A binder for this site on a PadR-like transcriptional regulator from Kineococcus radiotolerans had to cover a chemically uneven surface. Exposed aromatic rings lay among glycines, which offer only backbone, and among charged side chains, which are costly to bury without a partner.

Target sequence: MDGVRSGEWQRGVLATCALAVLADGETHGYAIAQRLQAAGIGAVRGGALYPVLNKLEQDGLLTSTWQEGTAGPGRKVFRLTASGRERTQQVRDGWPAFAAAVAGVLGVRLETPVTVDEGER

Starting binder, a 69-residue minibinder: SFLKGLSKAELKELLKEFVKKFFRAENADDDDDDDDDDIDDFLESLENLSPEQLIFLFEDLMEFFAASS

Here is the predicted structure of the unmutated complex.
Amino acid sequence: MDGVRSGEWQRGVLATCALAVLADGETHGYAIAQRLQAAGIGAVRGGALYPVLNKLEQDGLLTSTWQEGTAGPGRKVFRLTASGRERTQQVRDGWPAFAAAVAGVLGVRLETPVTVDEGER
Amino acid sequence: SFLKGLSKAELKELLKEFVKKFFRAENADDDDDDDDDDIDDFLESLENLSPEQLIFLFEDLMEFFAASS
């Protein structure tokens, strides 16, 4: 993790990951950042995330509404458009081949989840 | 709160200054021209927000600022 940081990698995938989070349900910006950090993407800075969300909305891939809070502050809530859902599916379909290509260039292997092949571990 | 006492124009200027300082400071070590274009686009999007929306956005950004180290 030292040296070349996950922040450089994060910038390259932040739009893709944000779309994937919203595919699971509409939510607000800080919740997106929390879910990406919990998944191991690293700390997501507001200075990186909000411009990305703005660009995705400008491109028609997501939209937002301003919700009033009943017990807390109001929030800007994001959701995918039909085009955003289509884009997310395209990324999901193509990602395994891309990740394998990157691992190949790096000279590493992607580990699979633990499965019925316990003897090989 | 203090923010509710500001005019729309004052809220916009305050938020623009916060965004310029906050976003650029976060990226100062590995910054390039692409980051500046995205920040400029974000700043332009603020022109269409109501005073209430500007306050909500400022409060949301403060959460990220407090969480960033």

All structures were computed, so every effect on binding is a prediction rather than a measurement. Each step was compared with the baseline, the best design up to that point. Swaps always refer to binder residues.

Step 1 was R24L/D35E. R24, in the binder's first helix, had no stable contact, and D35, in the second, grazed target R11. Predicted engagement of the target persisted essentially unchanged, and neither swap was kept. L24 made no lasting contact either, while the longer E35 reached R11 and formed a salt bridge, with no net benefit in this pairing.

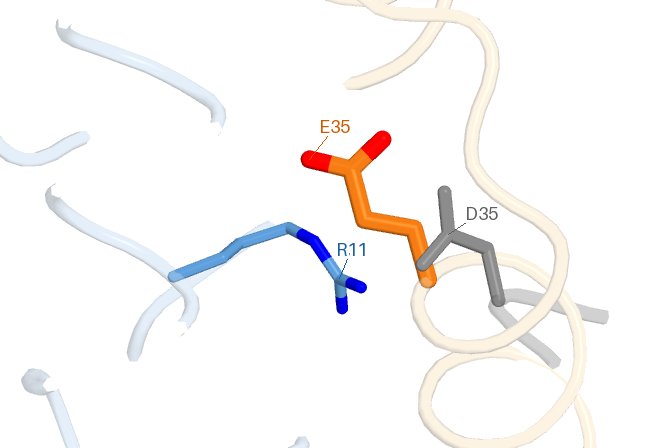
D35E beside target R11, with the old side chain in gray, the new one in orange and target residues in blue. Dashes in these pictures mark polar contacts in a single prediction; the discussion ignores those that don't recur across predictions.

Step 2, F56Y/L61E, altered the binder's third helix, where F56 lay against target W66 and G74, and L61 against target Y50. The computed call was worse, and the baseline stood. The variant could not be placed reliably on the target. Adding a hydroxyl and a charge at nonpolar contacts may have been costly, but the two effects were not separated.

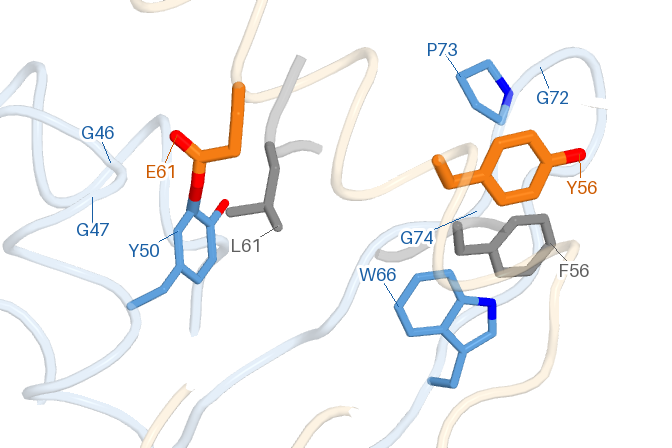
F56Y/L61E near target Y50, W66 and G74.

Step 3 made the single swap D60Y at a third-helix position that lightly brushed target Y50 and K76. With it introduced, predicted affinity fell, so D60 stayed. No dependable bound structure emerged. A large ring may not have fitted where the short, polar aspartate had been.

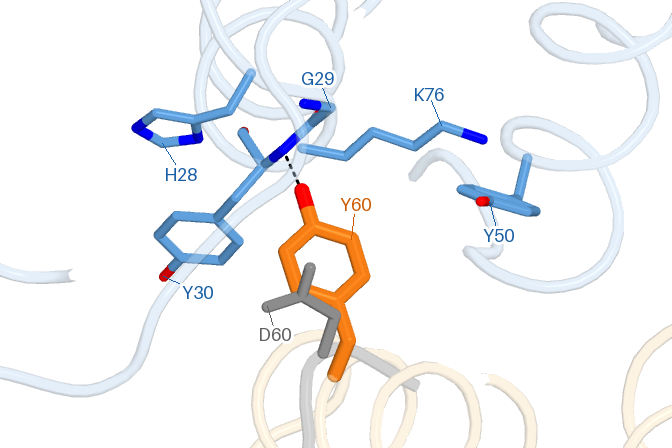
D60Y with target Y30, Y50 and K76.

Step 4 was E26I/F64Y/A67L. E26, in the first helix, lay along target R45 and hydrogen-bonded with it and with the G47 backbone. In the third helix, F64 was surrounded by target G29, Y30, A33, R45, G46, L49 and Y50, and A67 touched target Y30. Modeled engagement waned, and the swaps were dropped. The binding geometry became uncertain. Losing the side-chain hydrogen bond at 26, burying a hydroxyl at 64 or adding bulk at 67 could each have contributed.

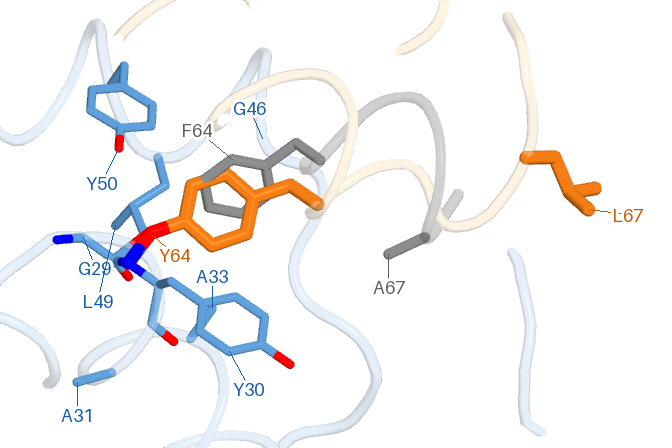
F64Y/A67L among target G29, Y30, A33 and Y50.

Step 5, F23L/E26W/F42A, replaced E26 along with two rings. F23, in the first helix, covered target G46, G47 and P51, and F42, in the second, covered target Y50, P51 and N54. The predicted call was worse, leaving the baseline in place. There was no trustworthy model of the complex. The variant plausibly suffered from less nonpolar cover over P51 or from losing the E26 carboxylate, though no swap was isolated.

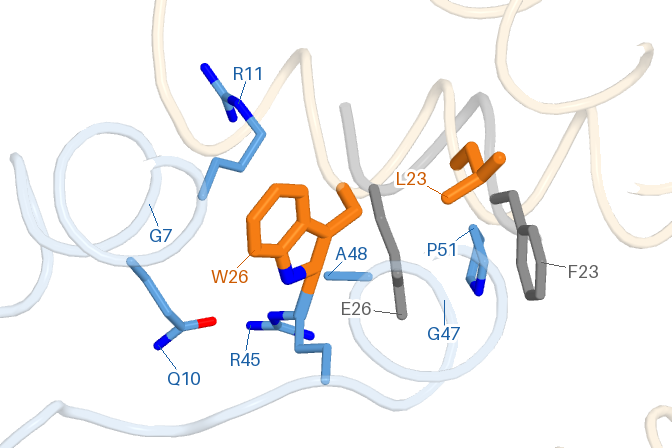
E26W/F23L near target R45, G47 and P51.

Step 6 tested F23M alone, at the ring over target G46, G47 and P51. With this swap, predicted affinity held about steady, and F23 was retained. M23 still met G47 and P51 but not G46. Elsewhere, binder E26 settled against G47, and binder D30 lost its salt bridge to target R11. A flexible hydrophobic chain apparently could stand in for the ring.

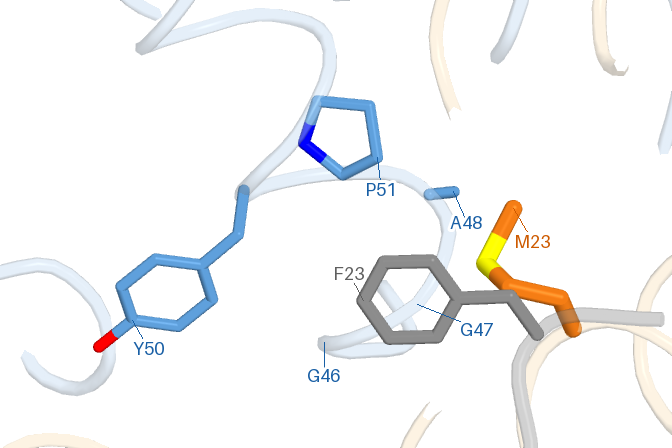
F23M over target G46, G47 and P51.

Step 7 was E52K/F56L/E59L, all in the third helix. E52 sat near the like charge of target E68, F56 rested on target W66 and G74, and E59 skimmed target P73. Predicted engagement intensified, and this variant became the baseline. K52 formed a salt bridge with E68, L56 preserved the W66 and G74 contacts, and L59 lay against P73. Turning repulsion into attraction was a plausible cause, but the credit belonged to the group.

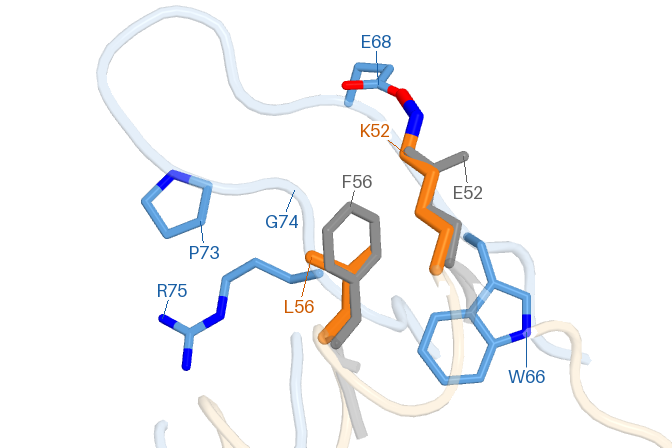
F56L/E52K with target W66, E68 and G74.

Step 8, E63V, replaced a third-helix glutamate that touched target Y30 and formed a salt bridge with target R75. The computed call was no real difference, so E63 remained. V63 kept the Y30 contact without the bridge, suggesting that this charge pair contributed little on balance.

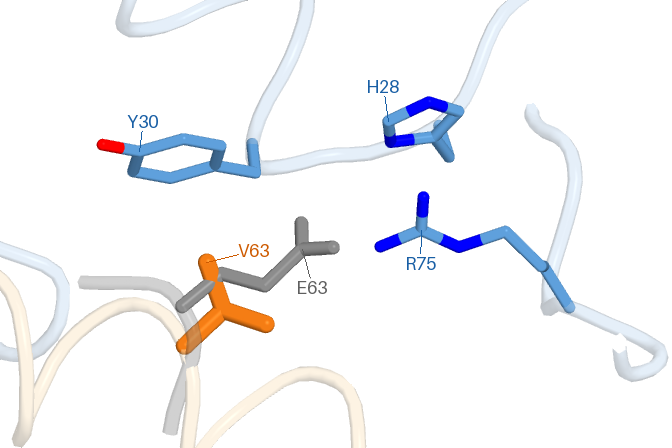
E63V beside target Y30 and R75.

Step 9 was D30N, at a binder loop residue that had no persistent contact in this baseline. With the amide introduced, expected affinity stayed about level, and the swap was not adopted. N30 only grazed target R11, consistent with a peripheral position whose charge mattered little.

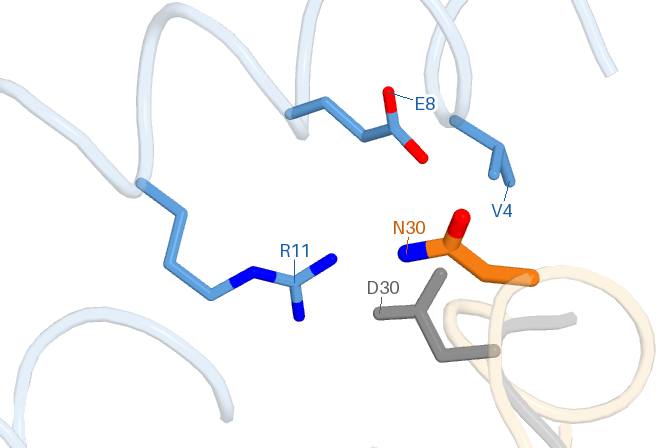
D30N near target E8 and R11.

Step 10 combined D38I/K52Y/F64L. D38, in the second helix, lay against target K55, K52 paired with target E68, and F64 occupied the patch lined by target G29, Y30, A33, R45, G46 and Y50. Modeled engagement persisted largely unchanged, as did the baseline. I38 added target P51, Y52 gave up the bridge and merely brushed target G74, and L64 reached only Y30, G46 and Y50. Binder A67 left Y30, but binder L56, D60 and L61 gained contacts with target P73, Y50 and G46, respectively. Gains and losses may have canceled.

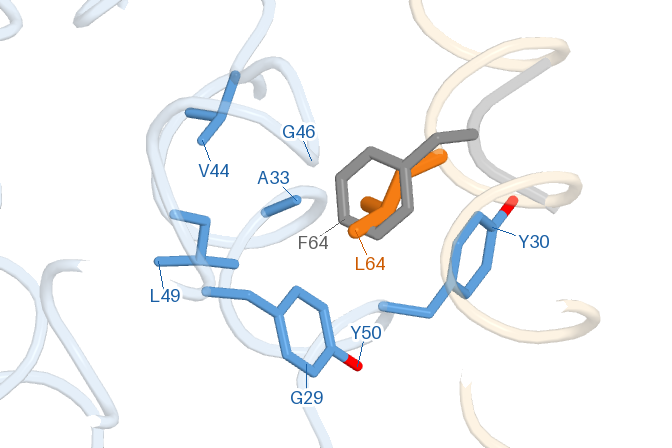
F64L among target Y30, G46 and Y50.

Step 11, L57M, changed a third-helix leucine that touched target Y50 and W66. The predicted call was no appreciable difference, and leucine was kept. M57 met both rings, as might be expected of a similarly sized hydrophobic side chain.

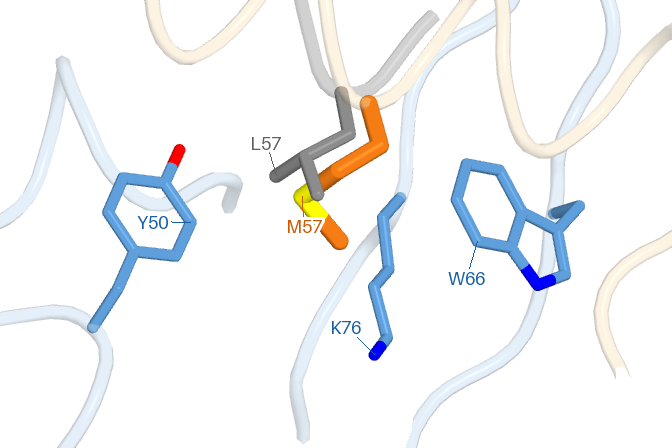
L57M with target Y50 and W66.

Step 12 was L57K/D60F/E63L. L57 contacted target Y50 and W66, D60 and E63 each formed a salt bridge with target R75, and E63 also touched target Y30. With these swaps introduced, predicted affinity fell sharply, and the variant was discarded. Its position on the target was unresolved. Possible causes included a charge at the nonpolar position 57, the removal of both partners of R75, and a ring at 60, which had already fared poorly as tyrosine.

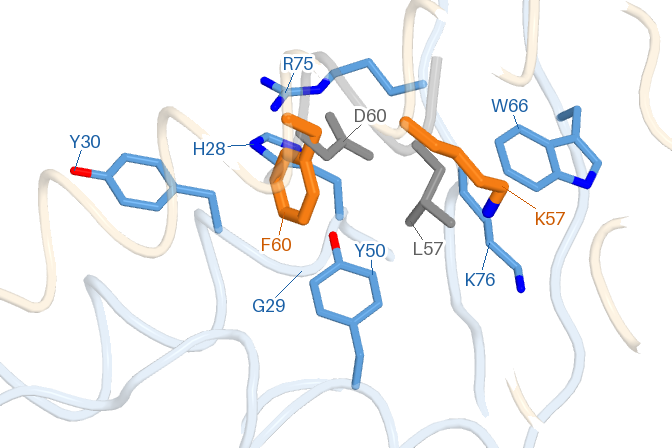
L57K/D60F laid onto the earlier design's pose, near target Y50, W66 and R75.

Step 13, D60N, neutralized the aspartate that paired with target R75. Computed engagement remained about the same, so D60 was retained. N60 traded the bridge for hydrogen bonds to the backbone of target G74 and K76. Binder L61 gained target G46, while binder L49 lost target W66. Together with the aromatic variants, this suggested that small size and polarity mattered more here than charge.

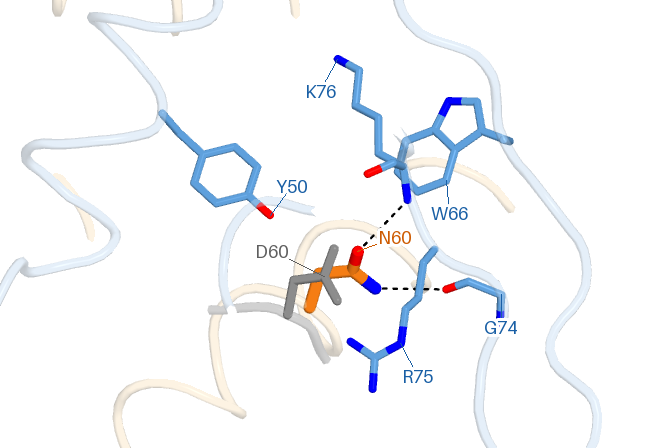
D60N with target G74, R75 and K76.

Step 14 was L56I, at the leucine resting on target W66 and G74. The predicted call was better, and I56 entered the baseline. It kept W66 and contacted target R75 in place of G74, while binder L61 gained target G46. Since the two side chains are isomers, the gain probably came from shape, with the beta-branched residue fitting these target strands more closely.

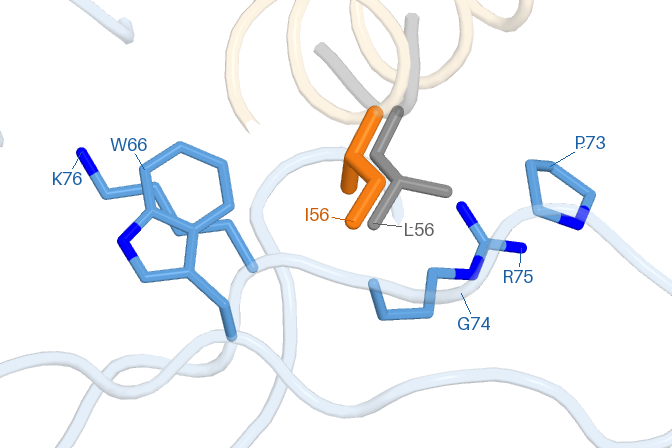
L56I with target W66, G74 and R75.

Step 15, E63Y, returned to the glutamate that touched target Y30 and paired with target R75. With tyrosine introduced, predicted affinity rose, and the swap was carried forward. Y63 lay against both residues. Binder S45 gained a hydrogen bond to target N54, while binder I39 and L61 lost target P51 and G46, respectively. Because valine had brought no gain, the likely advantage was a ring broad enough to reach both tyrosine and arginine.

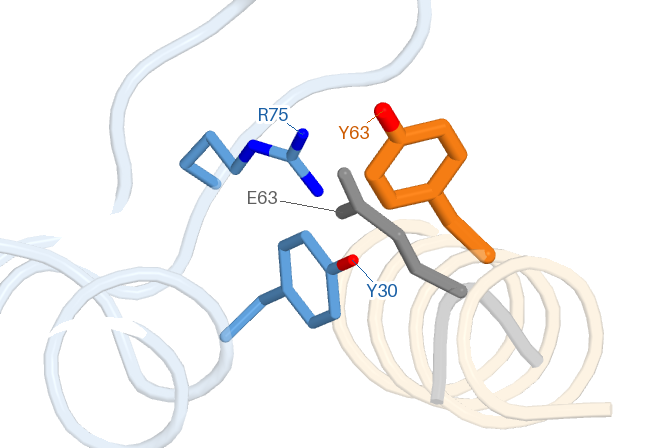
E63Y beside target Y30 and R75.

Step 16 was D35E/L59E. D35 now lay against target R11 in a salt bridge, and L59 rested on target P73. Modeled engagement intensified markedly, giving a new baseline. E35 maintained the bridge, and E59, the starting residue restored, kept P73 while hydrogen-bonding to the target G74 backbone. Binder I56, D60 and Y63 gained target E68, Y50 and P73, respectively, although D60 lost its bridge to target R75. Better seating against the P73 loop may have helped. However, both glutamates had appeared in earlier designs, and the contacts did not fully explain so large a gain or assign it to either swap.

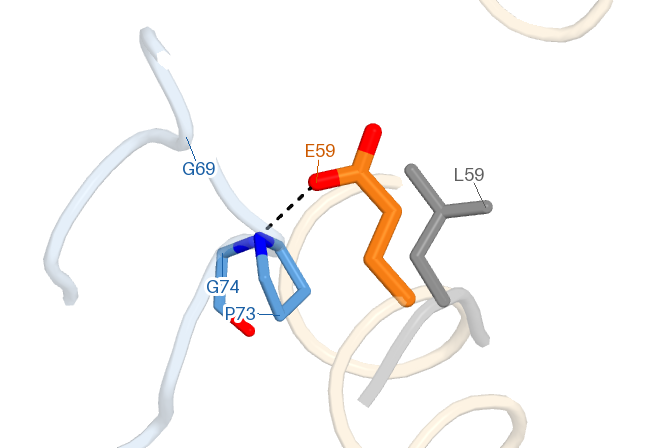
L59E beside target G69, P73 and G74.

Step 17, A67K, lengthened the alanine that touched target Y30 near the binder's C-terminus. The computed call was no meaningful difference, and A67 stayed. K67 preserved that contact, and binder E26 gained a hydrogen bond to the target G46 backbone. This edge position probably let the lysine's charge remain in solvent.

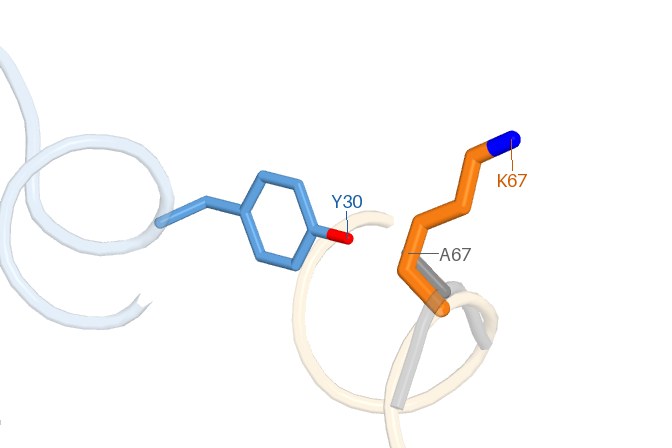
A67K next to target Y30.

Step 18 was I39V, at a second-helix residue lying against target P51. With the smaller side chain introduced, predicted affinity held roughly steady, and I39 was kept. V39 only skimmed target G47 and P51, implying that close contact here added little.

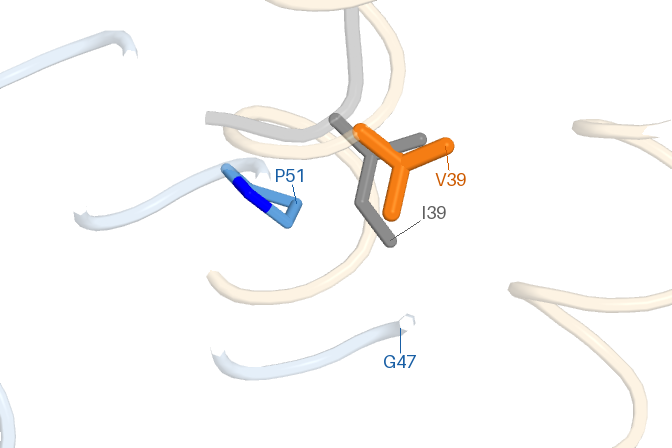
I39V near target G47 and P51.

The best design was the baseline set in step 16. It differed from the start by D35E/E52K/F56I/E63Y, had a confidently modeled interface, and was predicted to bind far better.

Final binder: SFLKGLSKAELKELLKEFVKKFFRAENADDDDDDEDDDIDDFLESLENLSPKQLIILFEDLMYFFAASS

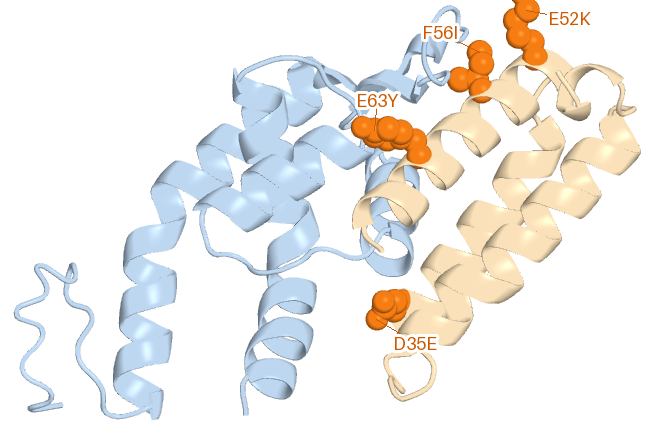
The final complex, with the target in pale blue, the binder in pale orange and side chains that differ from the start as orange spheres.

Overall, the predictions favored a hydrophobic center, with binder F23, F42, L57, L61 and F64 covering the target surface around G46, G47, Y50 and P51. Methionine was tolerated at 23 and 57, and leucine at 64 in one combination. The clearest individual preferences were isoleucine at 56, against target W66, and tyrosine at 63, against target Y30. At the rim, the favored design placed lysine at 52 opposite target E68, glutamate at 35 opposite target R11, and glutamates at 26 and 59 against exposed target backbone, although none of these was tested alone. Position 60 appeared to need a small polar residue, whereas 30, 39 and 67 accepted the alternatives tried. The predictions argued against an aromatic ring at 60. Less certainly, since the evidence came from combined swaps, they also argued against charges at 57 or 61, tyrosine at 56 or 64, alanine at 42 and hydrophobic replacements for E26.